# A nanobody against an RNA-binding protein from Aquisalinus luteolus

A phenylalanine in a surface loop was the landmark of this site on an RNA-binding protein from Aquisalinus luteolus. Around it lay an aspartate-bearing loop and helices rich in charged residues. All structures and binding effects described here were predicted by computation, and none was measured.

Target sequence, possibly one domain of the protein: MLTDEQAAFWQRFCDATSHRGQPLDCDSFGGPDIADELLMLVLSGRKRATCSNACWVKKGFMPMPRRGGLAIVTDAANNPACVIRTEKVTIKPFRDVTVAFAWREGEGSRMLSDWKRGHRHFFHREALENGFAFRETDLCIFEEFTMIWQP

Starting nanobody: QVQLVESGGGSVQAGGSLRLSCAASGRTDDIKLIAWFRQAPGKERENVAVINFIYGSTYYAESVKGRFTISRDNAKNTVYLQMNSLKPEDTAVYYCAAILKGNGGLFGPVELFYWGQGTQVTVSS

Computed backbone of the complex, before any changes:
Amino acid sequence: MLTDEQAAFWQRFCDATSHRGQPLDCDSFGGPDIADELLMLVLSGRKRATCSNACWVKKGFMPMPRRGGLAIVTDAANNPACVIRTEKVTIKPFRDVTVAFAWREGEGSRMLSDWKRGHRHFFHREALENGFAFRETDLCIFEEFTMIWQP
Amino acid sequence: QVQLVESGGGSVQAGGSLRLSCAASGRTDDIKLIAWFRQAPGKERENVAVINFIYGSTYYAESVKGRFTISRDNAKNTVYLQMNSLKPEDTAVYYCAAILKGNGGLFGPVELFYWGQGTQVTVSS
């Protein structure tokens, strides 16, 4: 359930755009340490993609993203900041990530080697904390999006 | 912050049932999901079941599917794990864990968990 502030934000979006429906998700990117930084990258248009382990959909931790789906991006304090729209969803092995995708994600150096190193470390850690092993062949969800609204 | 308190653990013979409770307090409106984990001696902690508060979906590990049921009582801020047809291999310390909104889980990686202290379940043959 959305907080009262998040629901009011969504209502303002719906009133401004005549949209009907609910967002697929409402959260921040990257965890509390970097969520505000990643939000600023979204608002500036630099961050336009994200990558997640596909197993989390099957495990009930996240929804399956779909083209045209909307999400609320929040800051680290859970305050709603903007609405993004999913433009493309690709499900493929982690090892098949492309230079173009690493660039679109817009984080850090945007270099593929740095992208792989950082995401490999993160996915190994999250898998370990949840009792799995992460493998380079595991399916990931490569999602591209645009920021479509801010108040 | 969120505090989680497990209860309902104990000893039972194989084939028996137990119901674990995970009572949440603090920032309960911010909870995105609750998961149950277990850890047997000398083994790594493993995910057992998840209930997602945003989507209403549930997940079960293959080893417990069909025997365990996760459920929620919103009025009491409590999540339950009903464990039926228990086996000796279900013996473990069971933990509940919460993920809150705003901790970086947008379409993505698992965020920091807030953990309970755990409750022992022992299944004797």
């Amino acid at each position: 359930m959305l907080t009262d502030e998040q629901a009011a934000f969504w209502q303002r979006f719906c009133d401004a755009t005549s949209h009907r429906g609910q967002p697929l998700d409402c959260d921040s990117f990257g965890g509390p340490d970097i969520a505000d930084e990643l939000l600023m990258l979204v608002l500036s248009g630099r961050k336009r993609a994200t990558c997640s382990n596909a197993c989390w959909v099957k495990k009930g931790f996240m929804p399956m993203p779909r083209r045209g789906g909307l999400a609320i991006v929040t800051d680290a304090a859970n305050n709603p900041a903007c609405v993004i729209r999913t433009e493309k969803v690709t499900i493929k092995p982690f090892r098949d990530v492309t230079v173009a995708f690493a660039w679109r994600e817009g984080e850090g150096s945007r270099m593929l080697s740095d992208w792989k190193r950082g995401h490999r470390h993160f996915f190994h850690r999250e898998a370990l904390e949840n009792g799995f092993a992460f493998r380079e062949t595991d399916l990931c969800i490569f999602e591209e999006f645009t920021m479509i609204w801010q108040p | 912050q969120v505090q989680l308190v497990e209860s309902g653990g104990g000893s039972v013979q194989a084939g028996g049932s137990l119901r674990l409770s995970c009572a949440a307090s603090g920032r309960t409106d911010d909870i995105k999901l609750i998961a149950w984990f277990r850890q047997a001696p000398g083994k790594e902690r493993e995910n057992v079941a998840v209930i997602n508060f945003i989507y209403g979906s549930t997940y079960y590990a293959e080893s417990v599917k069909g025997r365990f049921t996760i459920s929620r009582d919103n009025a009491k801020n409590t999540v339950y794990l009903q464990m039926n047809s228990l086996k000796p291999e279900d013996t473990a310390v069971y933990y509940c864990a919460a993920i809150l909104k705003g901790n970086g889980g947008l379409f993505g990686p698992v965020e920091l968990f807030y953990w309970g202290q755990g409750t022992q379940v022992t299944v004797s043959s």

Numbering runs sequentially along each chain and follows no antibody scheme. At the start, binder L33, V50, I99, V110 and F113 surrounded that phenylalanine, target F61. Binder K32 formed salt bridges with target D25 and D27, while the CDR3 backbone hydrogen-bonded to target D27 and S28. Each variant was made from the best design so far, called the parent.

## 1. I to L at position 54

Binder I54, in CDR2, only grazed target M1. With leucine, the variant came out ahead in the prediction and became the parent. L54 rested against target L2 and D25, suggesting that moving the branch point outward let the side chain fit this surface better.

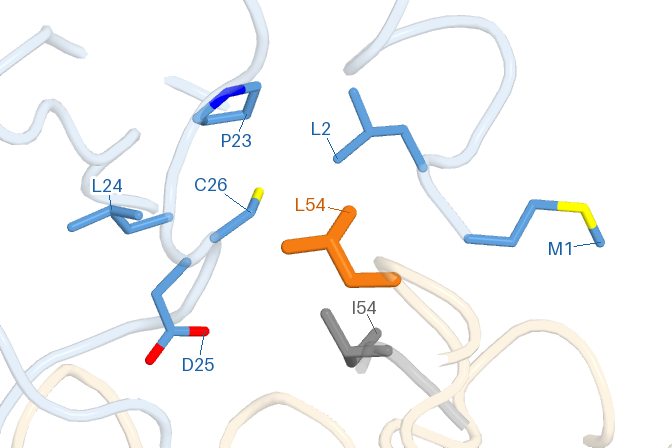
I to L at position 54 near target M1, L2 and D25, with the old side chain gray, the new one orange and the target blue. Throughout, dashed lines are the polar contacts of just the one model drawn; some don't hold up in repeat predictions, and the text doesn't count them.

## 2. G to S at position 102

In CDR3, the backbone of G102 hydrogen-bonded to target D27. Computed binding went down sharply with serine, and the parent was kept. S102 lost that bond and merely brushed target D27, P32, A76 and N78. The loop probably needed glycine's small size or backbone freedom.

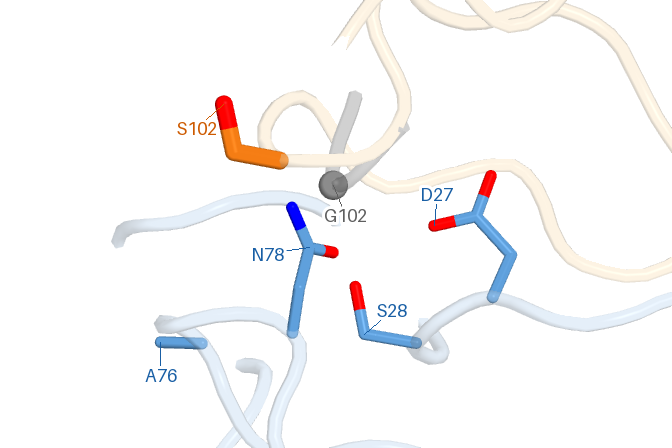
G to S at position 102, beside target D27, S28, A76 and N78.

## 3. L to V at position 106

Binder L106, in CDR3, lay against target D25, C26, D27 and F29 and paired its backbone with target S28. Valine was predicted to be harmful and was dropped. It kept the pairing and touched target D27, S28 and F29, but no longer reached D25 or C26. Contacts gained elsewhere apparently did not make up for the shorter side chain.

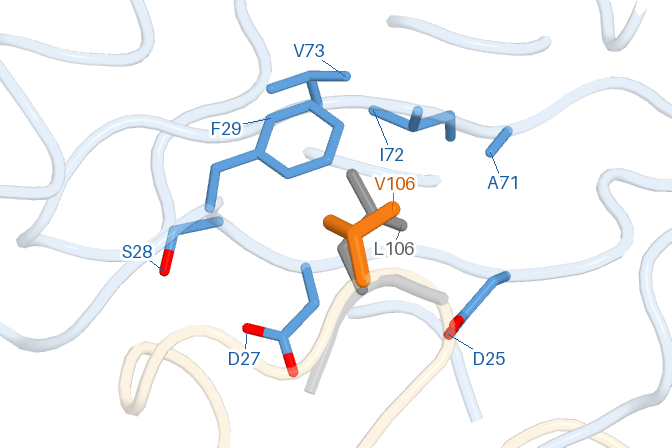
L to V at position 106, among target D25, D27, S28, F29 and V73.

## 4. P to D at position 109

The ring of P109, in CDR3, leaned on target F122. The aspartate variant came out far behind in the prediction and was set aside. D109 still touched F122 and added a hydrogen bond to the backbone of target G30. Placing a charge beside an aromatic ring, or losing proline's rigidity, may have cost more than the bond returned.

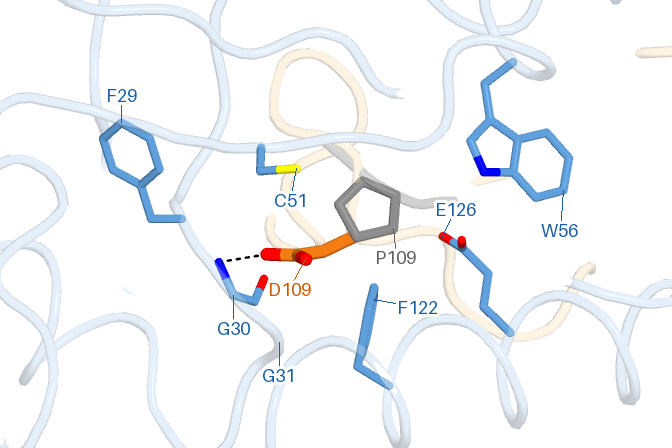
P to D at position 109, with target G30, W56, F122 and E126.

## 5. N to R at position 52

Binder N52, in CDR2, had no lasting contact with the target. Computed binding went up with arginine, which was carried forward. R52 hydrogen-bonded to the backbone of target F61 and lay along M62 and P63, so its length probably bridged a gap that asparagine could not. Binder Y55 also gained contact with target Q22.

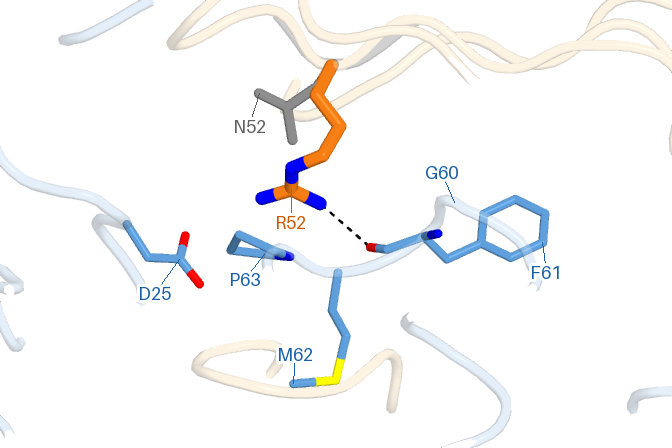
N to R at position 52, alongside target F61, M62 and P63.

## 6. F to Y at position 107

In CDR3, F107 nestled against target M62, P65, A71 and E143, with backbone hydrogen bonds to target D25 and S52. Tyrosine was predicted to be harmless but no help, so the parent stayed. Y107 only skimmed target S52, M62 and E143, hinting that the phenylalanine's contacts had contributed little overall.

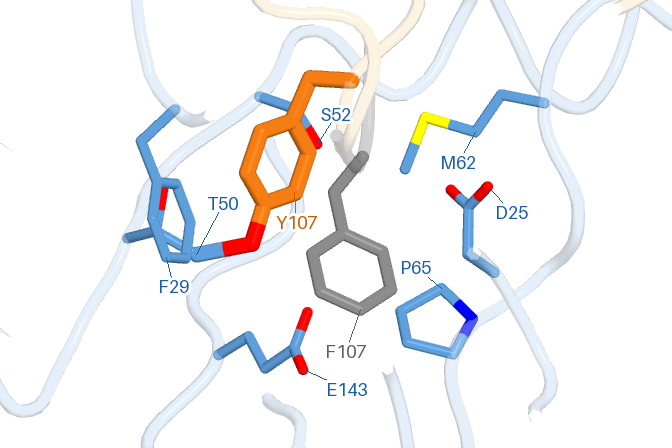
F to Y at position 107, near target S52, M62, P65 and E143.

## 7. Y to E at position 59

Binder Y59, in CDR2, rested on target K59 and G60. Glutamate came out behind in the prediction and was not kept. E59 touched the same residues, but binder N47 lost its hydrogen bond to the target K59 backbone, and binder Y55 lost contacts with target Q22 and L24. The local contacts did not explain the decline, especially as nearby lysines might have welcomed an acid.

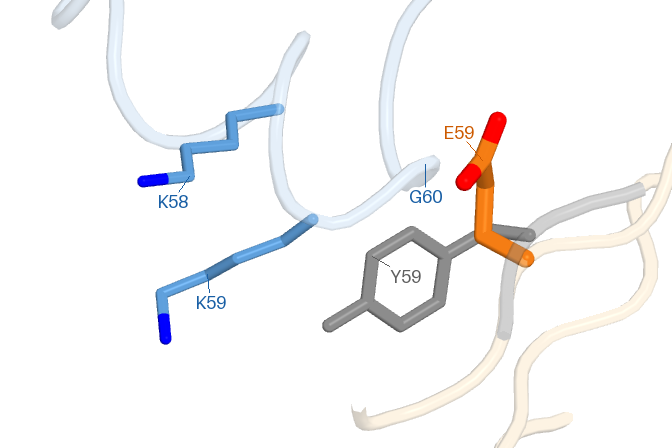
Y to E at position 59, beside target K58, K59 and G60.

## 8. F to T at position 107

Binder F107 still touched target M62, P65, A71 and E143, its backbone bonded to target D25 and S52. Threonine was predicted to be helpful and entered the parent. T107 kept the bond to S52, touched target F122 and hydrogen-bonded to the backbone of target G30. A small polar residue may have let the loop settle differently, since binder L106 also gained packing against target S28.

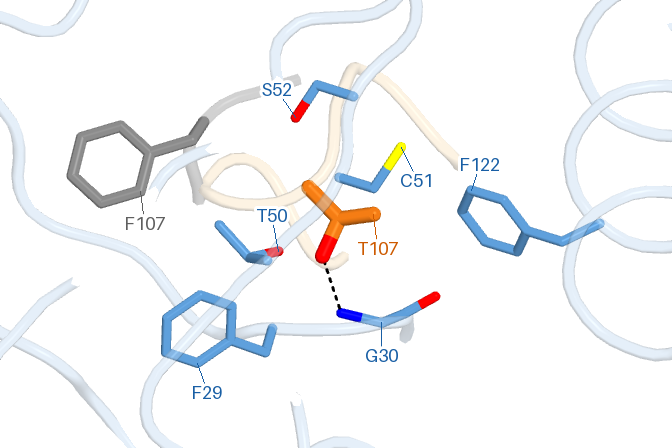
F to T at position 107 near target G30, S52 and F122, with the old binder laid onto the new pose.

## 9. V to S at position 110

In this parent, V110 of CDR3 sat against target F122. Serine left computed binding about level and was not adopted. S110 made only glancing contact with target G31, E126 and E129, so valine's packing seemed dispensable.

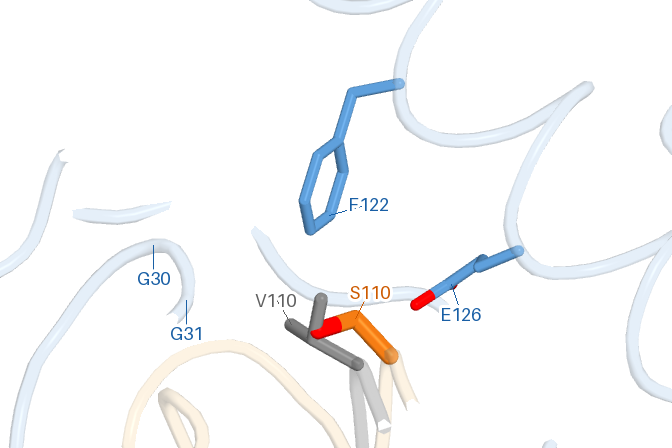
V to S at position 110, with target G31, F122 and E126.

## 10. Y to T at position 59

Binder Y59 lay over target K59 and G60. The threonine variant came out about even in the prediction, leaving the parent in place. T59 kept both contacts. Binder N47 lost its bond to target K59, as it had with glutamate, so that loss alone was unlikely to explain glutamate's penalty.

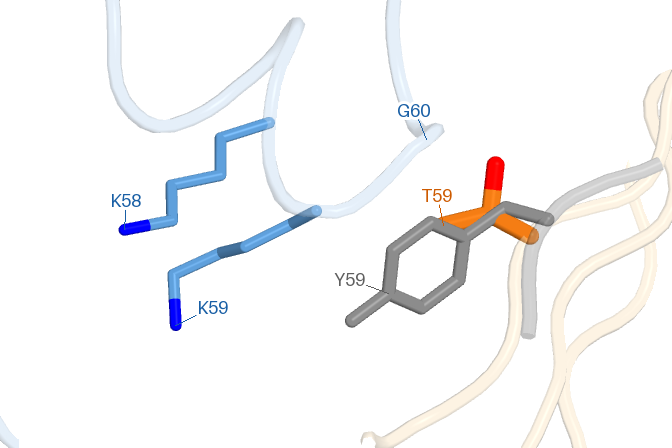
Y to T at position 59, next to target K58, K59 and G60.

## 11. D to T at position 30

Binder D30, in CDR1, hydrogen-bonded to target N78. Computed binding hardly moved with threonine, and aspartate stayed. T30 had no persistent contact, while hydrogen bonds along CDR3 were both gained and lost, perhaps balancing out.

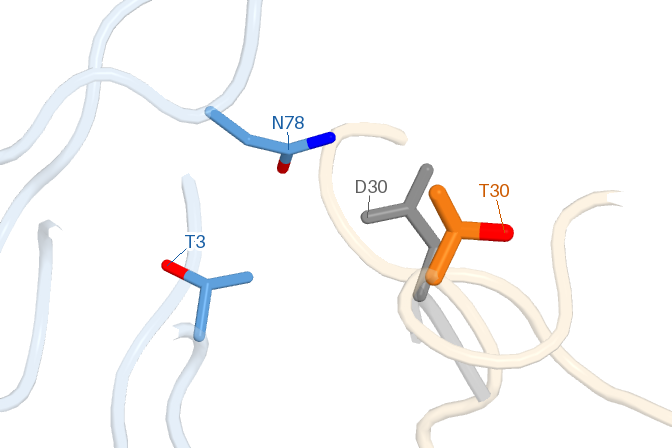
D to T at position 30, near target T3 and N78.

## 12. G to Y at position 102

The backbone of binder G102 now bonded to target D27 and N78. Tyrosine was predicted to be very harmful and was discarded. Y102 kept the bond to D27 and leaned on N78, but binder K32 lost packing against target D27, and binder K101 lost bonds to target Q6 and N78. Making room for the ring probably disturbed these neighbors.

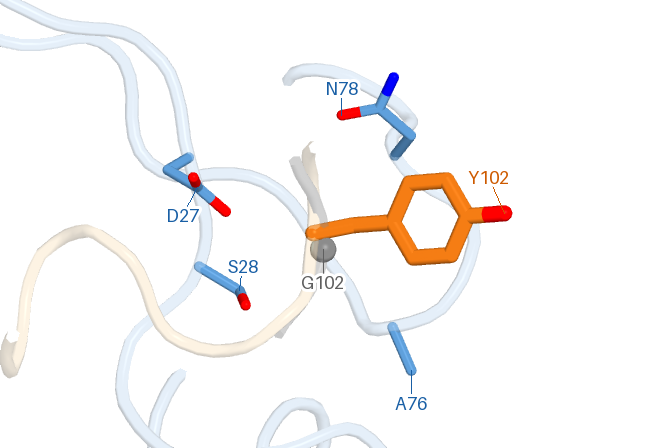
G to Y at position 102, with target D27, S28, A76 and N78.

## 13. Y to F at position 59

This replacement removed the hydroxyl from binder Y59, which touched target K59 and G60. The prediction was essentially unchanged, and the parent stood. F59 made the same contacts, suggesting that the hydroxyl added little.

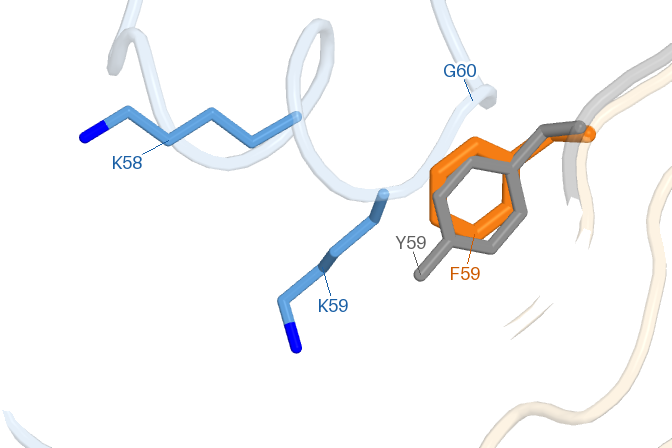
Y to F at position 59, alongside target K58, K59 and G60.

## 14. Positions 30, 33, 35 and 107

This variant combined D to S at position 30, L to G at position 33, A to Q at position 35 and T to D at position 107. Binder D30 had bonded to target N78, while binder L33 and, faintly, A35 touched target F61. Binder T107 had engaged target G30, S52 and F122.

Computed binding went down, and none was kept. Binder S30 and G33 made no lasting contact, although Q35 met target F61. Binder D107 touched target F29 and held G30 but lost S52 and F122. Losing leucine's packing or adding a charge could have been responsible, but neither was tested alone.

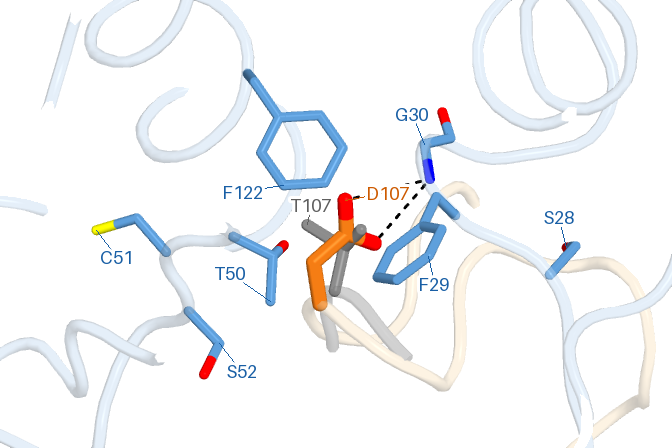
T to D at position 107, among target F29, G30, S52 and F122.

## 15. Positions 54, 102, 112 and 113

The replacements were L to I at position 54, G to R at position 102, L to Y at position 112 and F to Y at position 113. Binder L54 had touched target L2, P23 and D25, and binder G102 had bonded to target D27 and N78. Binder F113 had met target F61, while L112 had no regular partner.

The variant fell far behind in the prediction and was dropped. Binder I54 and Y113 still packed against the target, and Y112 grazed it, but R102 lost glycine's backbone bonds. Position 102 was the likeliest cause, given its earlier variants, though its effect was not isolated here.

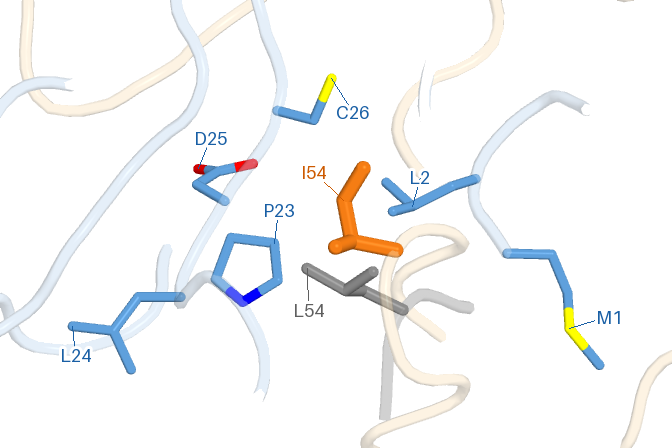
L to I at position 54, near target L2, P23, D25 and C26.

## 16. G to M at position 102

Binder G102 held target D27 and N78 through its backbone. With methionine, computed binding went down steeply, so glycine remained. The pose shifted: M102 kept its bond to D27 but lay against target W56 and F61, and binder K32 lost its salt bridges. The parent's arrangement again seemed unable to accommodate a side chain here.

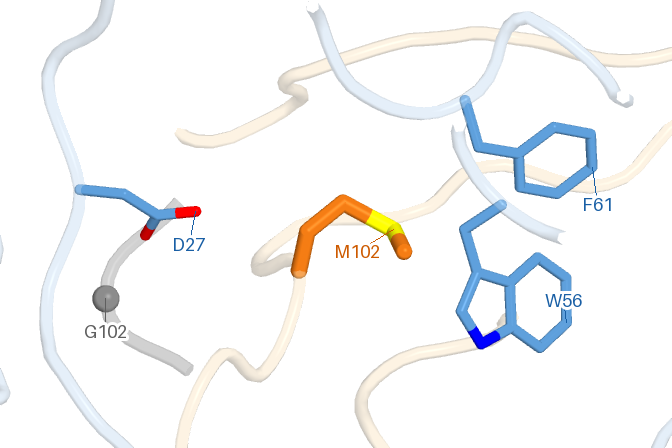
G to M at position 102 near target D27, W56 and F61, with the old binder laid onto the new pose.

## 17. Positions 56, 99, 110 and 112

This variant carried G to D at position 56, I to N at position 99, V to S at position 110 and L to G at position 112. Of the old residues, only V110 had a stable contact, with target F122.

The combination came out ahead in the prediction and was kept. Binder S110 touched F122 and hydrogen-bonded to target E126, binder G112 brushed target E129 and N130, and D56 and N99 made no lasting contact. Binder E111 gained contact with target P32, while T107 lost its bonds to target G30 and S52. Serine alone had been neutral, so the gain presumably involved the other replacements, perhaps through a reshaped CDR3.

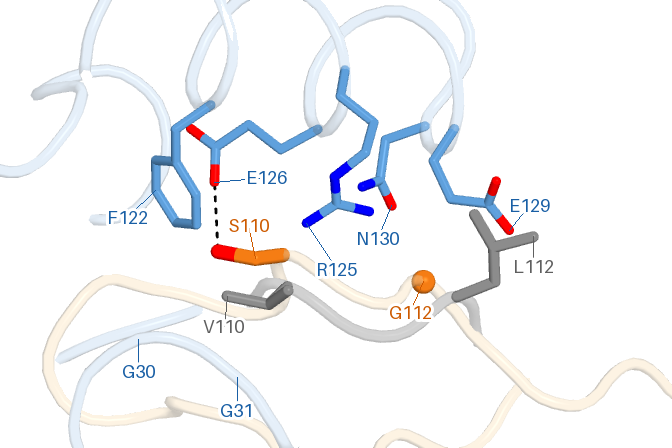
V to S at position 110 and L to G at position 112, with target F122, E126, E129 and N130.

## The resulting design

Variant 17 was the best overall, far ahead of the start in the prediction and with a confidently modelled interface. It carried R52, L54, D56, N99, T107, S110 and G112.

Final sequence: QVQLVESGGGSVQAGGSLRLSCAASGRTDDIKLIAWFRQAPGKERENVAVIRFLYDSTYYAESVKGRFTISRDNAKNTVYLQMNSLKPEDTAVYYCAANLKGNGGLTGPSEGFYWGQGTQVTVSS

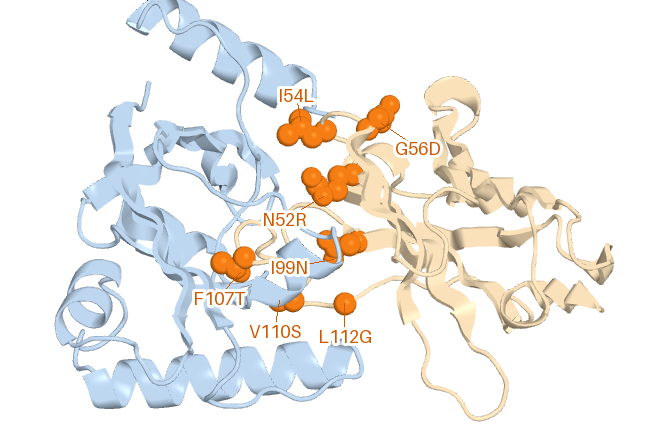
The whole final complex, with the target pale blue, the binder pale orange and side chains that differ from the start as orange spheres.

## What this target wants from a binder

The predictions favored a CDR3 backbone running closely along target D27 and S28, with glycine at binder position 102, leucine's reach at 106, and lysine at 32 facing target D25 and D27. Target F61 was enclosed by hydrophobic binder residues L33, F37, V50, P109 and F113. In CDR2, computed binding benefited from leucine at 54, against the target's N-terminus, and from arginine at 52, long enough to reach the backbone around target F61.

Small polar residues suited binder position 107 and, together with other replacements, 110, while position 59 accepted tyrosine, phenylalanine or threonine. The predictions argued against adding a side chain at 102, shortening 106, or placing an acid at 59 or 109.